Researcher: The target is a HIT domain-containing protein from an Actinomycetes bacterium: MLAREGEHVAKGDGFVAIRDINPQADVHLLVLPERHVDTFRDVSAFTPDESSRMLAFIADTARQAGLEDYRVIVNAGAGAGQTVFHLHWHILGWTGGDAPGMVGV

The starting nanobody, numbered sequentially along its chain, is: QVQLQESGGGLVQAGGSLRLSCAASGNIDDFFMVGWYRQAPGKERELVAGIILGVIIFYADSVKGRFTISRDNAKNTVYLQMNSLKPEDTAVYYCAVVPSPSSGSGDSYYYWGQGTQVTVSS

The predicted pose of the binder on its target:
Amino acid sequence: MLAREGEHVAKGDGFVAIRDINPQADVHLLVLPERHVDTFRDVSAFTPDESSRMLAFIADTARQAGLEDYRVIVNAGAGAGQTVFHLHWHILGWTGGDAPGMVGV
Amino acid sequence: QVQLQESGGGLVQAGGSLRLSCAASGNIDDFFMVGWYRQAPGKERELVAGIILGVIIFYADSVKGRFTISRDNAKNTVYLQMNSLKPEDTAVYYCAVVPSPSSGSGDSYYYWGQGTQVTVSS
Repeated sequence: MLAREGEHVAKGDGFVAIRDINPQADVHLLVLPERHVDTFRDVSAFTPDESSRMLAFIADTARQAGLEDYRVIVNAGAGAGQTVFHLHWHILGWTGGDAPGMVGV
Repeated sequence: QVQLQESGGGLVQAGGSLRLSCAASGNIDDFFMVGWYRQAPGKERELVAGIILGVIIFYADSVKGRFTISRDNAKNTVYLQMNSLKPEDTAVYYCAVVPSPSSGSGDSYYYWGQGTQVTVSS
């Protein structure tokens, strides 16, 4: 099956959260807007309300996943490691030890 | 390992239609994205259409309204229906799958097919 439907960790307000199938941390979640935006550089296409809801959704997703301390990463552009050109945020948490300095997202 | 094979390309007159197929083999059950890319002579490869998480479908502006991406999970096949073709759509079309958007170690973030030529004559 190419890309499974219905395995979302959270969904609402125009955003979806899923688990990364190749996690780079003990907990690795992805948050994406449902509407298409290529990169973080293009967030000016969001209204202030949409931008506020996106940040709140990211924070709520981490909280509902039980993360108190976590890292939020967005890669903007191929030179920064972005490989899929639909805006997505990584939420990374470590439950069994210290967080590494760098992660390969 | 994942192998991708495109088919359905060819020569068509402007205004015509073609349907591309991408048959996937190997372990492909849990992909982040499947998509179609194209590369015209002398140009960079560009994304045409994609399906993320089975629910987010998007298109390049240049094809929106004319092209439709779809999938048949029973056949592990992705399609690109191309209508109202223009000479500017002439390119080699590639199917690609991305298991994960993470750019880290080990797992390739892109598997590519060999490509299928689409030529649109005026």

Modeller: Every structure and binding outcome here is computed, not measured.

Researcher: Binder S102, in CDR3, hydrogen-bonds to target D20. What does S102K do?

Modeller: It makes a much poorer predicted binder, with no reliable pose. Lysine's length and positive charge may both be unsuitable here.

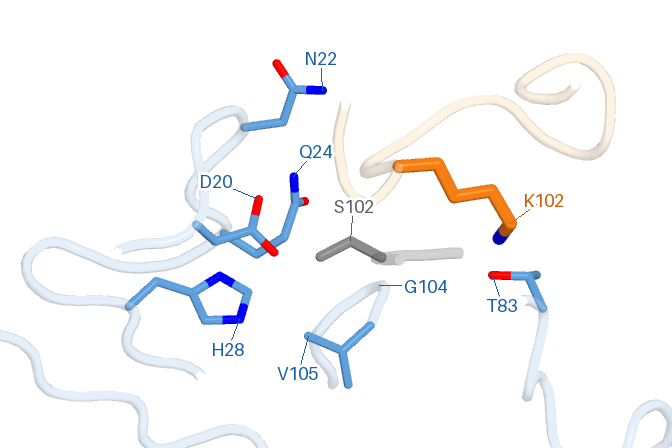
S102K overlaid on the earlier pose near target D20, N22 and T83, with the old side chain gray, the new one orange and target residues blue. Dashes in these pictures mark polar contacts in a single prediction; the text counts only contacts that most of the models share.

Researcher: In CDR1, F31 rests against target L2. How about F31L?

Modeller: That variant is a poorer predicted binder. Leucine still reaches L2, but binder F32 loses target I18 and binder S100 loses its bond to target D20. The aromatic ring may help position neighbouring loops.

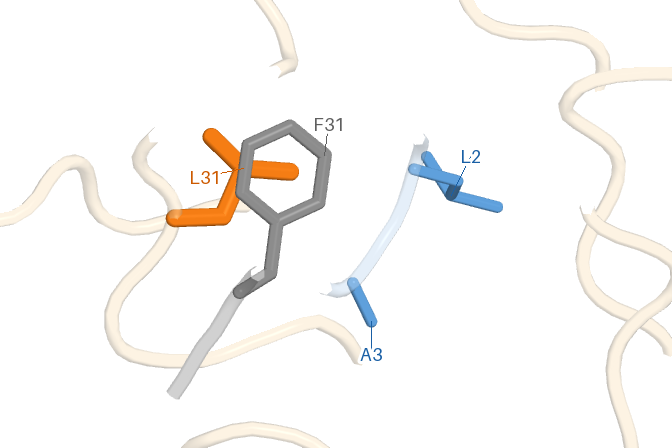
F31L beside target L2 and A3.

Researcher: And S100G, replacing that CDR3 serine bonded to target D20?

Modeller: The result is a far poorer predicted binder, with no dependable placement. Glycine removes the hydroxyl and adds flexibility, and this design probably needs the serine to hold its loop.

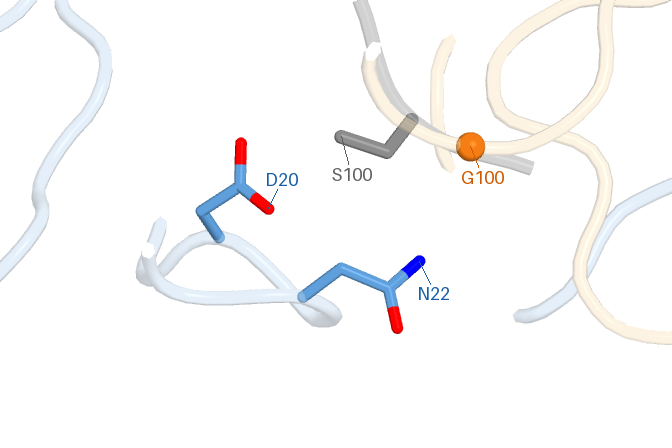
S100G near target D20 and N22.

Researcher: Back at S102 and its bond to target D20, what about S102R?

Modeller: Arginine gives a much poorer predicted binder whose pose is uncertain. As with lysine, a long cation seems unsuitable despite the nearby aspartate.

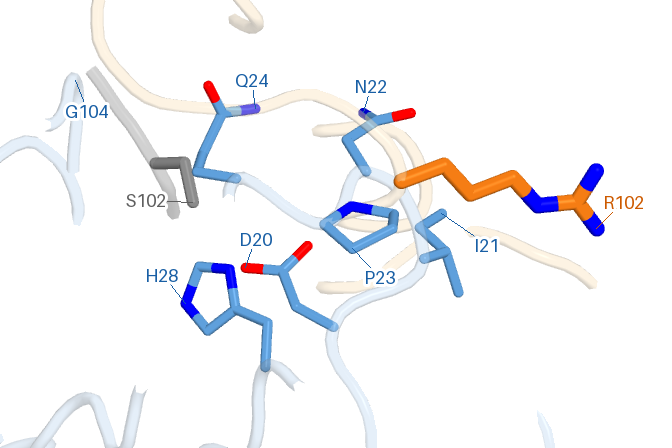
S102R overlaid on the earlier pose, near target D20, N22 and Q24.

Researcher: I52, in CDR2, lies against target H86. What follows from I52T?

Modeller: A poorer predicted binder. Threonine only grazes target L32 and H86, and binder I56 loses L32. The smaller, polar side chain probably underfills this spot.

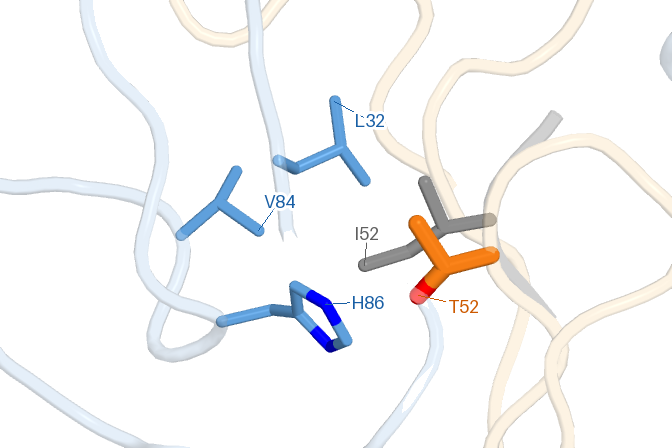
I52T with target L32, V84 and H86.

Researcher: CDR3's Y109 contacts target T83. How does Y109R fare?

Modeller: It is a far poorer predicted binder, and no convincing pose emerges. A flexible, charged side chain may be unable to provide the ring's support.

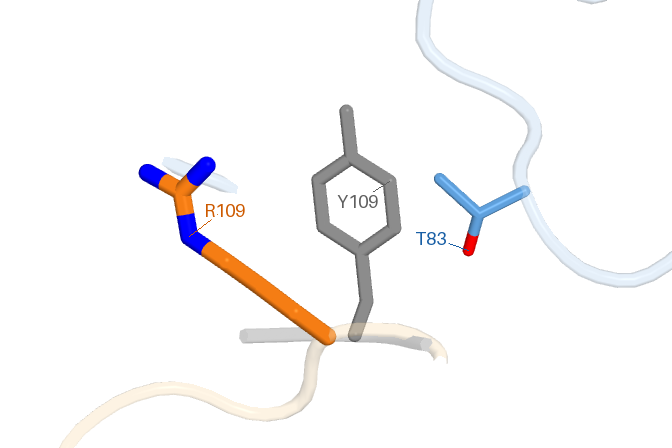
Y109R overlaid on the earlier pose beside target T83.

Researcher: What if S102L replaces the serine bonded to target D20?

Modeller: This gives a much poorer predicted binder, without a trustworthy pose. Leucine is uncharged, so positive charge alone cannot explain the results here. The position may need a compact, polar side chain.

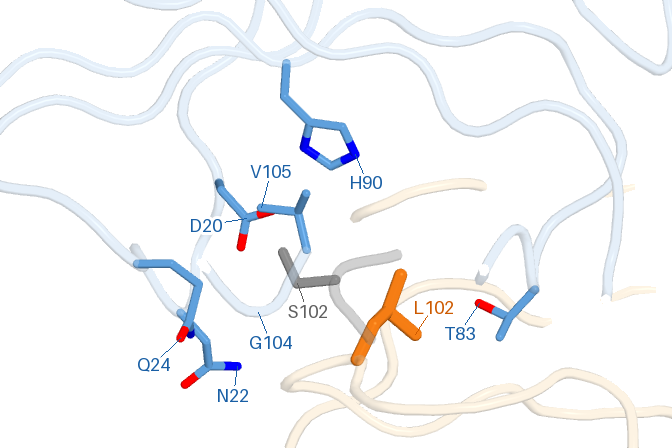
S102L near target D20, T83 and H90.

Researcher: And S102D, at that same contact with target D20?

Modeller: Aspartate makes a better predicted binder and is carried forward. In place of D20, it hydrogen-bonds to target N75, T83, H88 and H90 and nestles against G81 and Q82. A short carboxylate probably suits this polar pocket because it accepts hydrogen bonds from amide and histidine side chains.

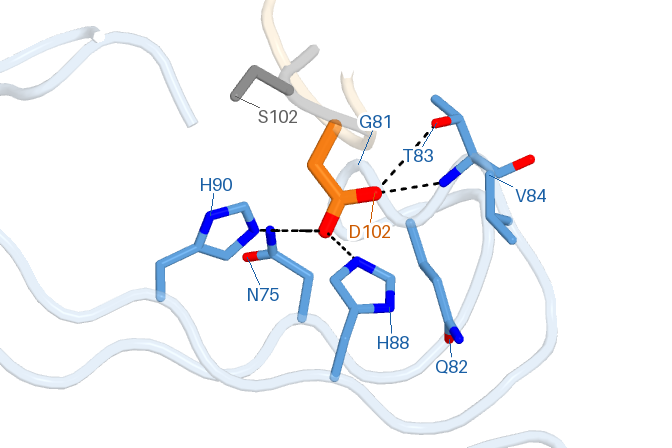
S102D among target N75, T83, H88 and H90.

Researcher: In this running best, CDR3's D107 touches target N22. What does D107E change?

Modeller: It is about as good a predicted binder, so aspartate stays. Glutamate makes no lasting target contact, suggesting that touching N22 from here matters little.

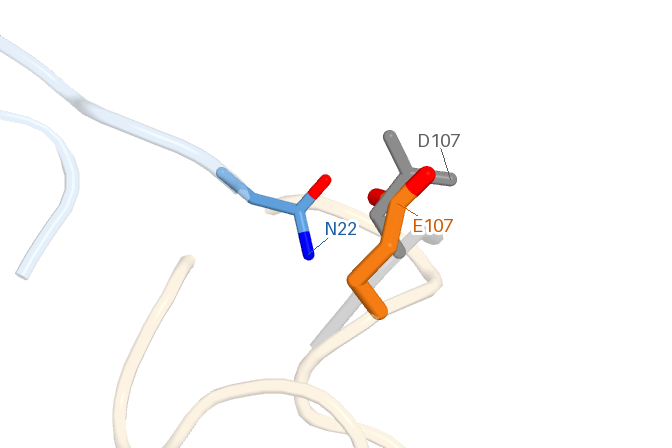
D107E near target N22.

Researcher: L53, in CDR2, sits against target I18 and L32. What about L53Q?

Modeller: The variant is a better predicted binder and becomes the running best. The pose shifts, with glutamine contacting target I18 and I21 and hydrogen-bonding to the backbone of R19 and I21. Binder V55 gains target G6 and I18, while binder S100 releases target D20. The amide probably helps by satisfying exposed backbone groups, which leucine's side chain cannot do.

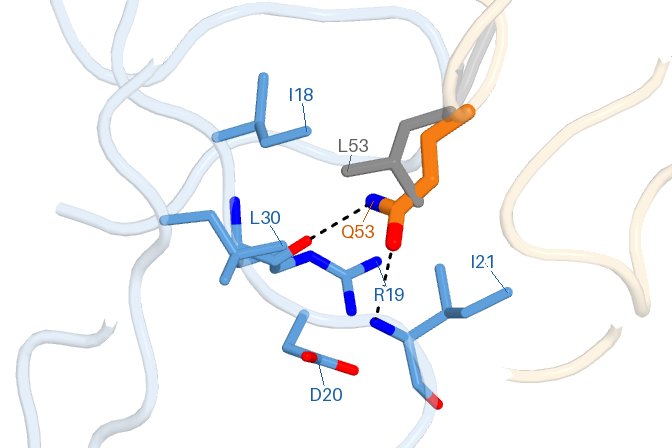
L53Q near target I18, R19 and I21, with the old binder overlaid on the new pose.

Researcher: Q53 now has those contacts with target I18, R19 and I21. What happens with Q53M?

Modeller: Methionine yields a poorer predicted binder. It keeps only I18, the pose moves, and binder V55 loses its new contacts. Since the two side chains are similar in length, the amide's hydrogen bonds are the likely difference.

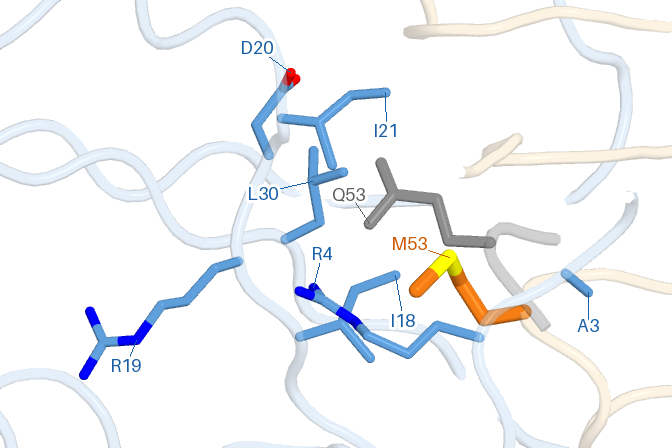
Q53M beside target I18, R19 and I21.

Researcher: D29, in CDR1, just brushes target I21. And D29L?

Modeller: That is a poorer predicted binder. Leucine settles against target E5, while binder Q53 loses its hold on target I21. Disturbing that CDR2 contact may cost more than the new packing provides.

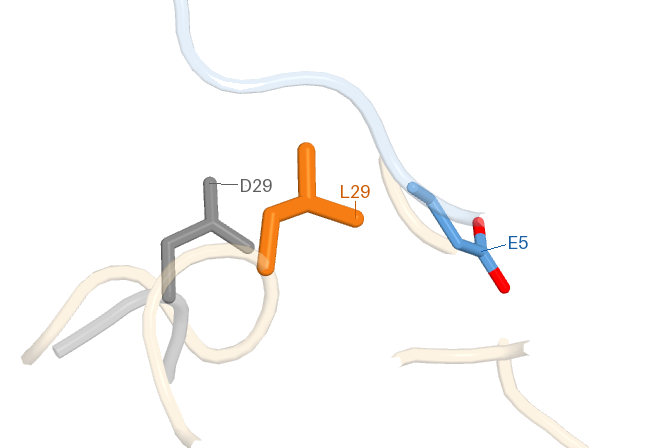
D29L beside target E5.

Researcher: CDR2's I56 leans on target V16 and L32. How does I56L compare?

Modeller: It is a better predicted binder, and the running best takes this replacement. Leucine keeps both contacts and adds target E34 and H86. Branching farther from the backbone probably lets it cover more of this surface.

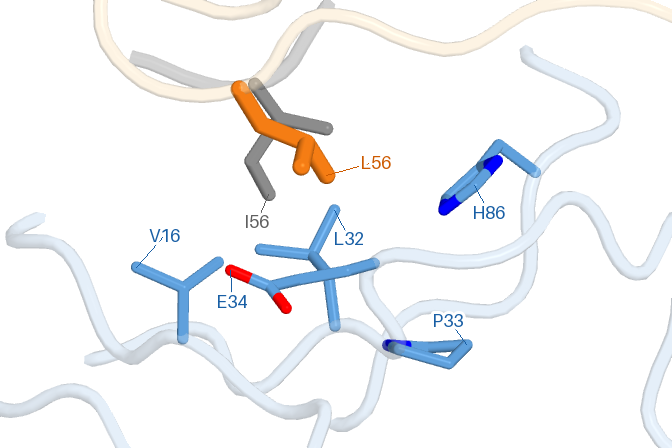
I56L with target V16, L32, E34 and H86.

Researcher: Binder D107 now has no consistent target contact. What does D107R do?

Modeller: The predicted binder is neither better nor poorer, and aspartate remains. Arginine touches and hydrogen-bonds to target N22, while framework R71 loses its salt bridge to target E5. Position 107 seems indifferent to the sign of its charge.

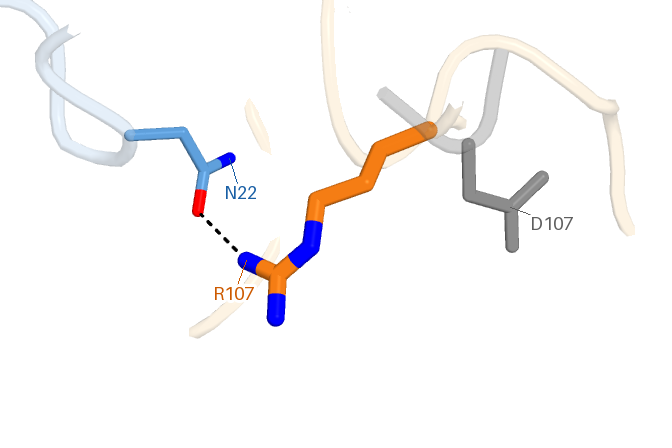
D107R beside target N22.

Researcher: Binder S100 now bonds to target T83 through its own backbone. What does S100G do in this setting?

Modeller: It leaves a comparable predicted binder and is not adopted. Glycine only skims target T83 and V84, while binder S103 and Y109 pick up T83. The same replacement was very costly earlier. The serine's bond to target D20 has since gone, and binder D102 may now secure the loop.

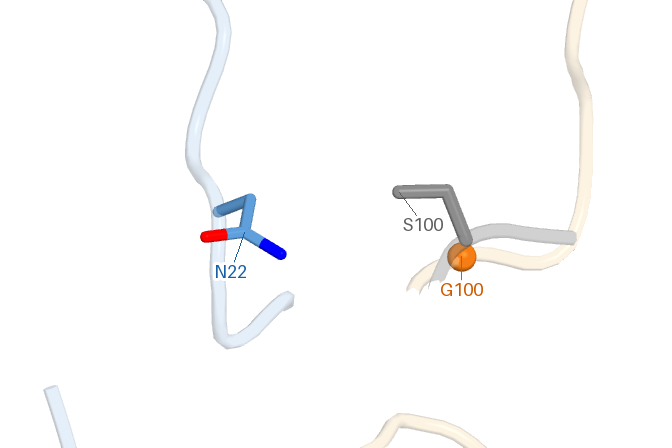
S100G near target N22.

Researcher: M33, in CDR1, contacts target V84. What about M33Y?

Modeller: Tyrosine produces a much poorer predicted binder. It still meets V84, but framework R71 and N73 lose target E5, and binder D102 loses its backbone bond to target T83. The bulky ring may crowd the interface, though the contacts don't fully explain so large a drop.

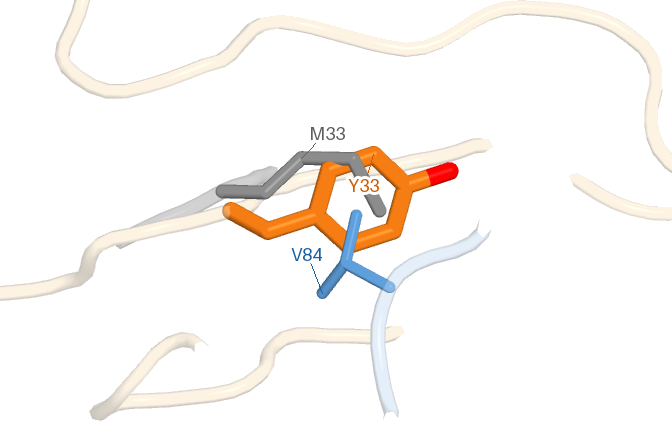
M33Y beside target V84.

Researcher: CDR3's S108 rests on target T83. How does S108G fare?

Modeller: It comes out a poorer predicted binder. Glycine bonds to T83 through its backbone, but binder R71 and N73 again lose target E5. Added loop flexibility is a possible cause.

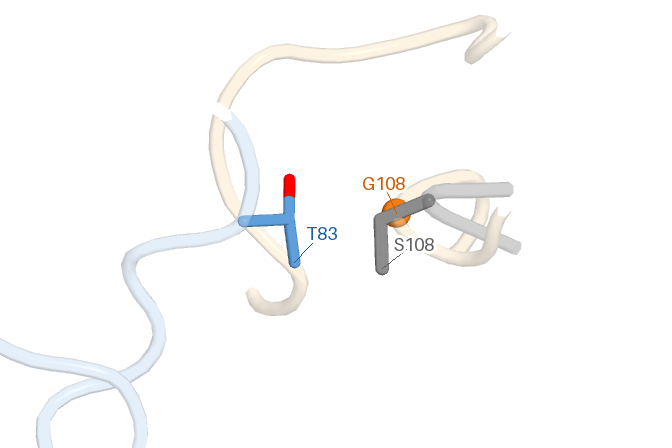
S108G beside target T83.

Researcher: Binder L56 covers target V16, L32, E34 and H86. And L56H?

Modeller: The two are similarly good predicted binders, so leucine stays. Histidine still touches V16, L32 and E34, and hydrogen-bonds to target H86 and the backbone of P33. This partly polar patch apparently accommodates either chemistry.

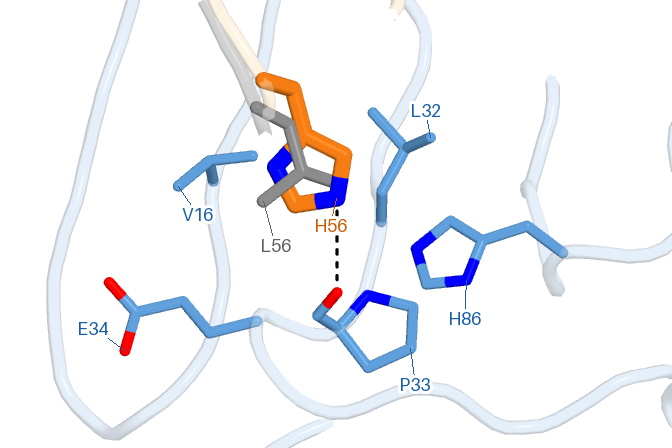
L56H among target V16, L32, P33, E34 and H86.

Researcher: Binder I52 now contacts both target L32 and H86. What does I52T do here?

Modeller: It makes a far poorer predicted binder, a larger penalty than before. Threonine scarcely reaches L32, the pose shifts, and binder Q53 and V55 lose target I21 and G6 respectively. Isoleucine's nonpolar bulk probably braces CDR2 for those contacts.

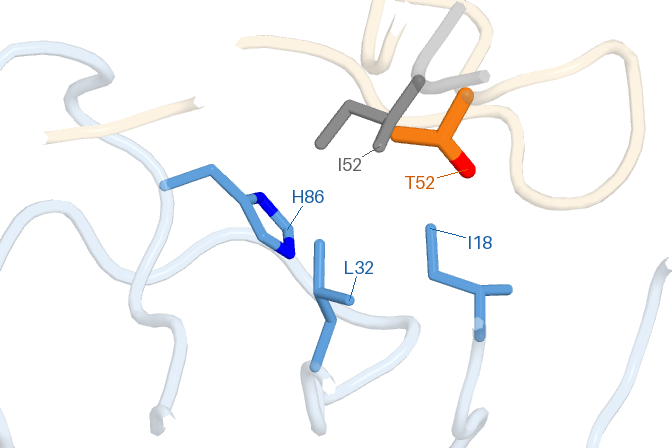
I52T with target I18, L32 and H86.

Researcher: Which design is best overall?

Modeller: The one carrying S102D, L53Q and I56L, a far better predicted binder than the start, with a confidently modelled interface: QVQLQESGGGLVQAGGSLRLSCAASGNIDDFFMVGWYRQAPGKERELVAGIIQGVLIFYADSVKGRFTISRDNAKNTVYLQMNSLKPEDTAVYYCAVVPSPDSGSGDSYYYWGQGTQVTVSS

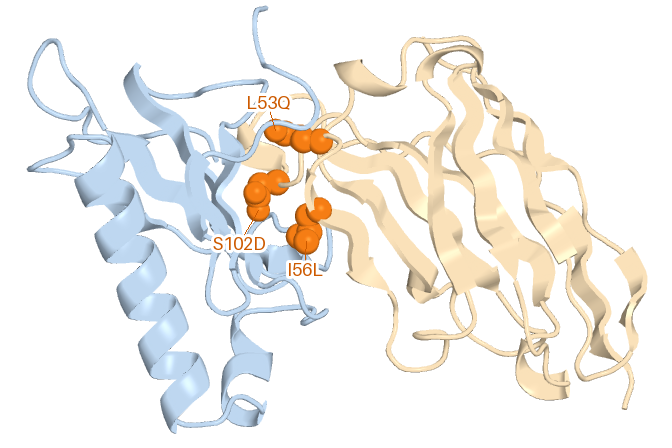
The final complex, with the target pale blue, the binder pale orange and side chains differing from the start as orange spheres.

Researcher: What does this target want from a binder?

Modeller: The predictions favor a short carboxylate at binder position 102, reaching target N75, H88 and H90, while the surrounding CDR3 backbone bonds to target T83. In CDR2, they favor an amide at 53 for the backbone of target R19 and I21, isoleucine at 52 against target L32 and H86, and leucine or histidine at 56 over target V16, L32 and E34. Binder F32 and M33 cover target V84, and framework R71 and N73 engage target E5.

They disfavor lysine, arginine or leucine at 102, nonpolar residues at 53, threonine at 52, tyrosine at 33, leucine at 29 and glycine at 108. F31L and Y109R also cost predicted binding, though only the starting design was tested with them. Position 107 tolerates either charge, whereas glycine at 100 is tolerated only in the later design, where other contacts appear to hold CDR3 in place.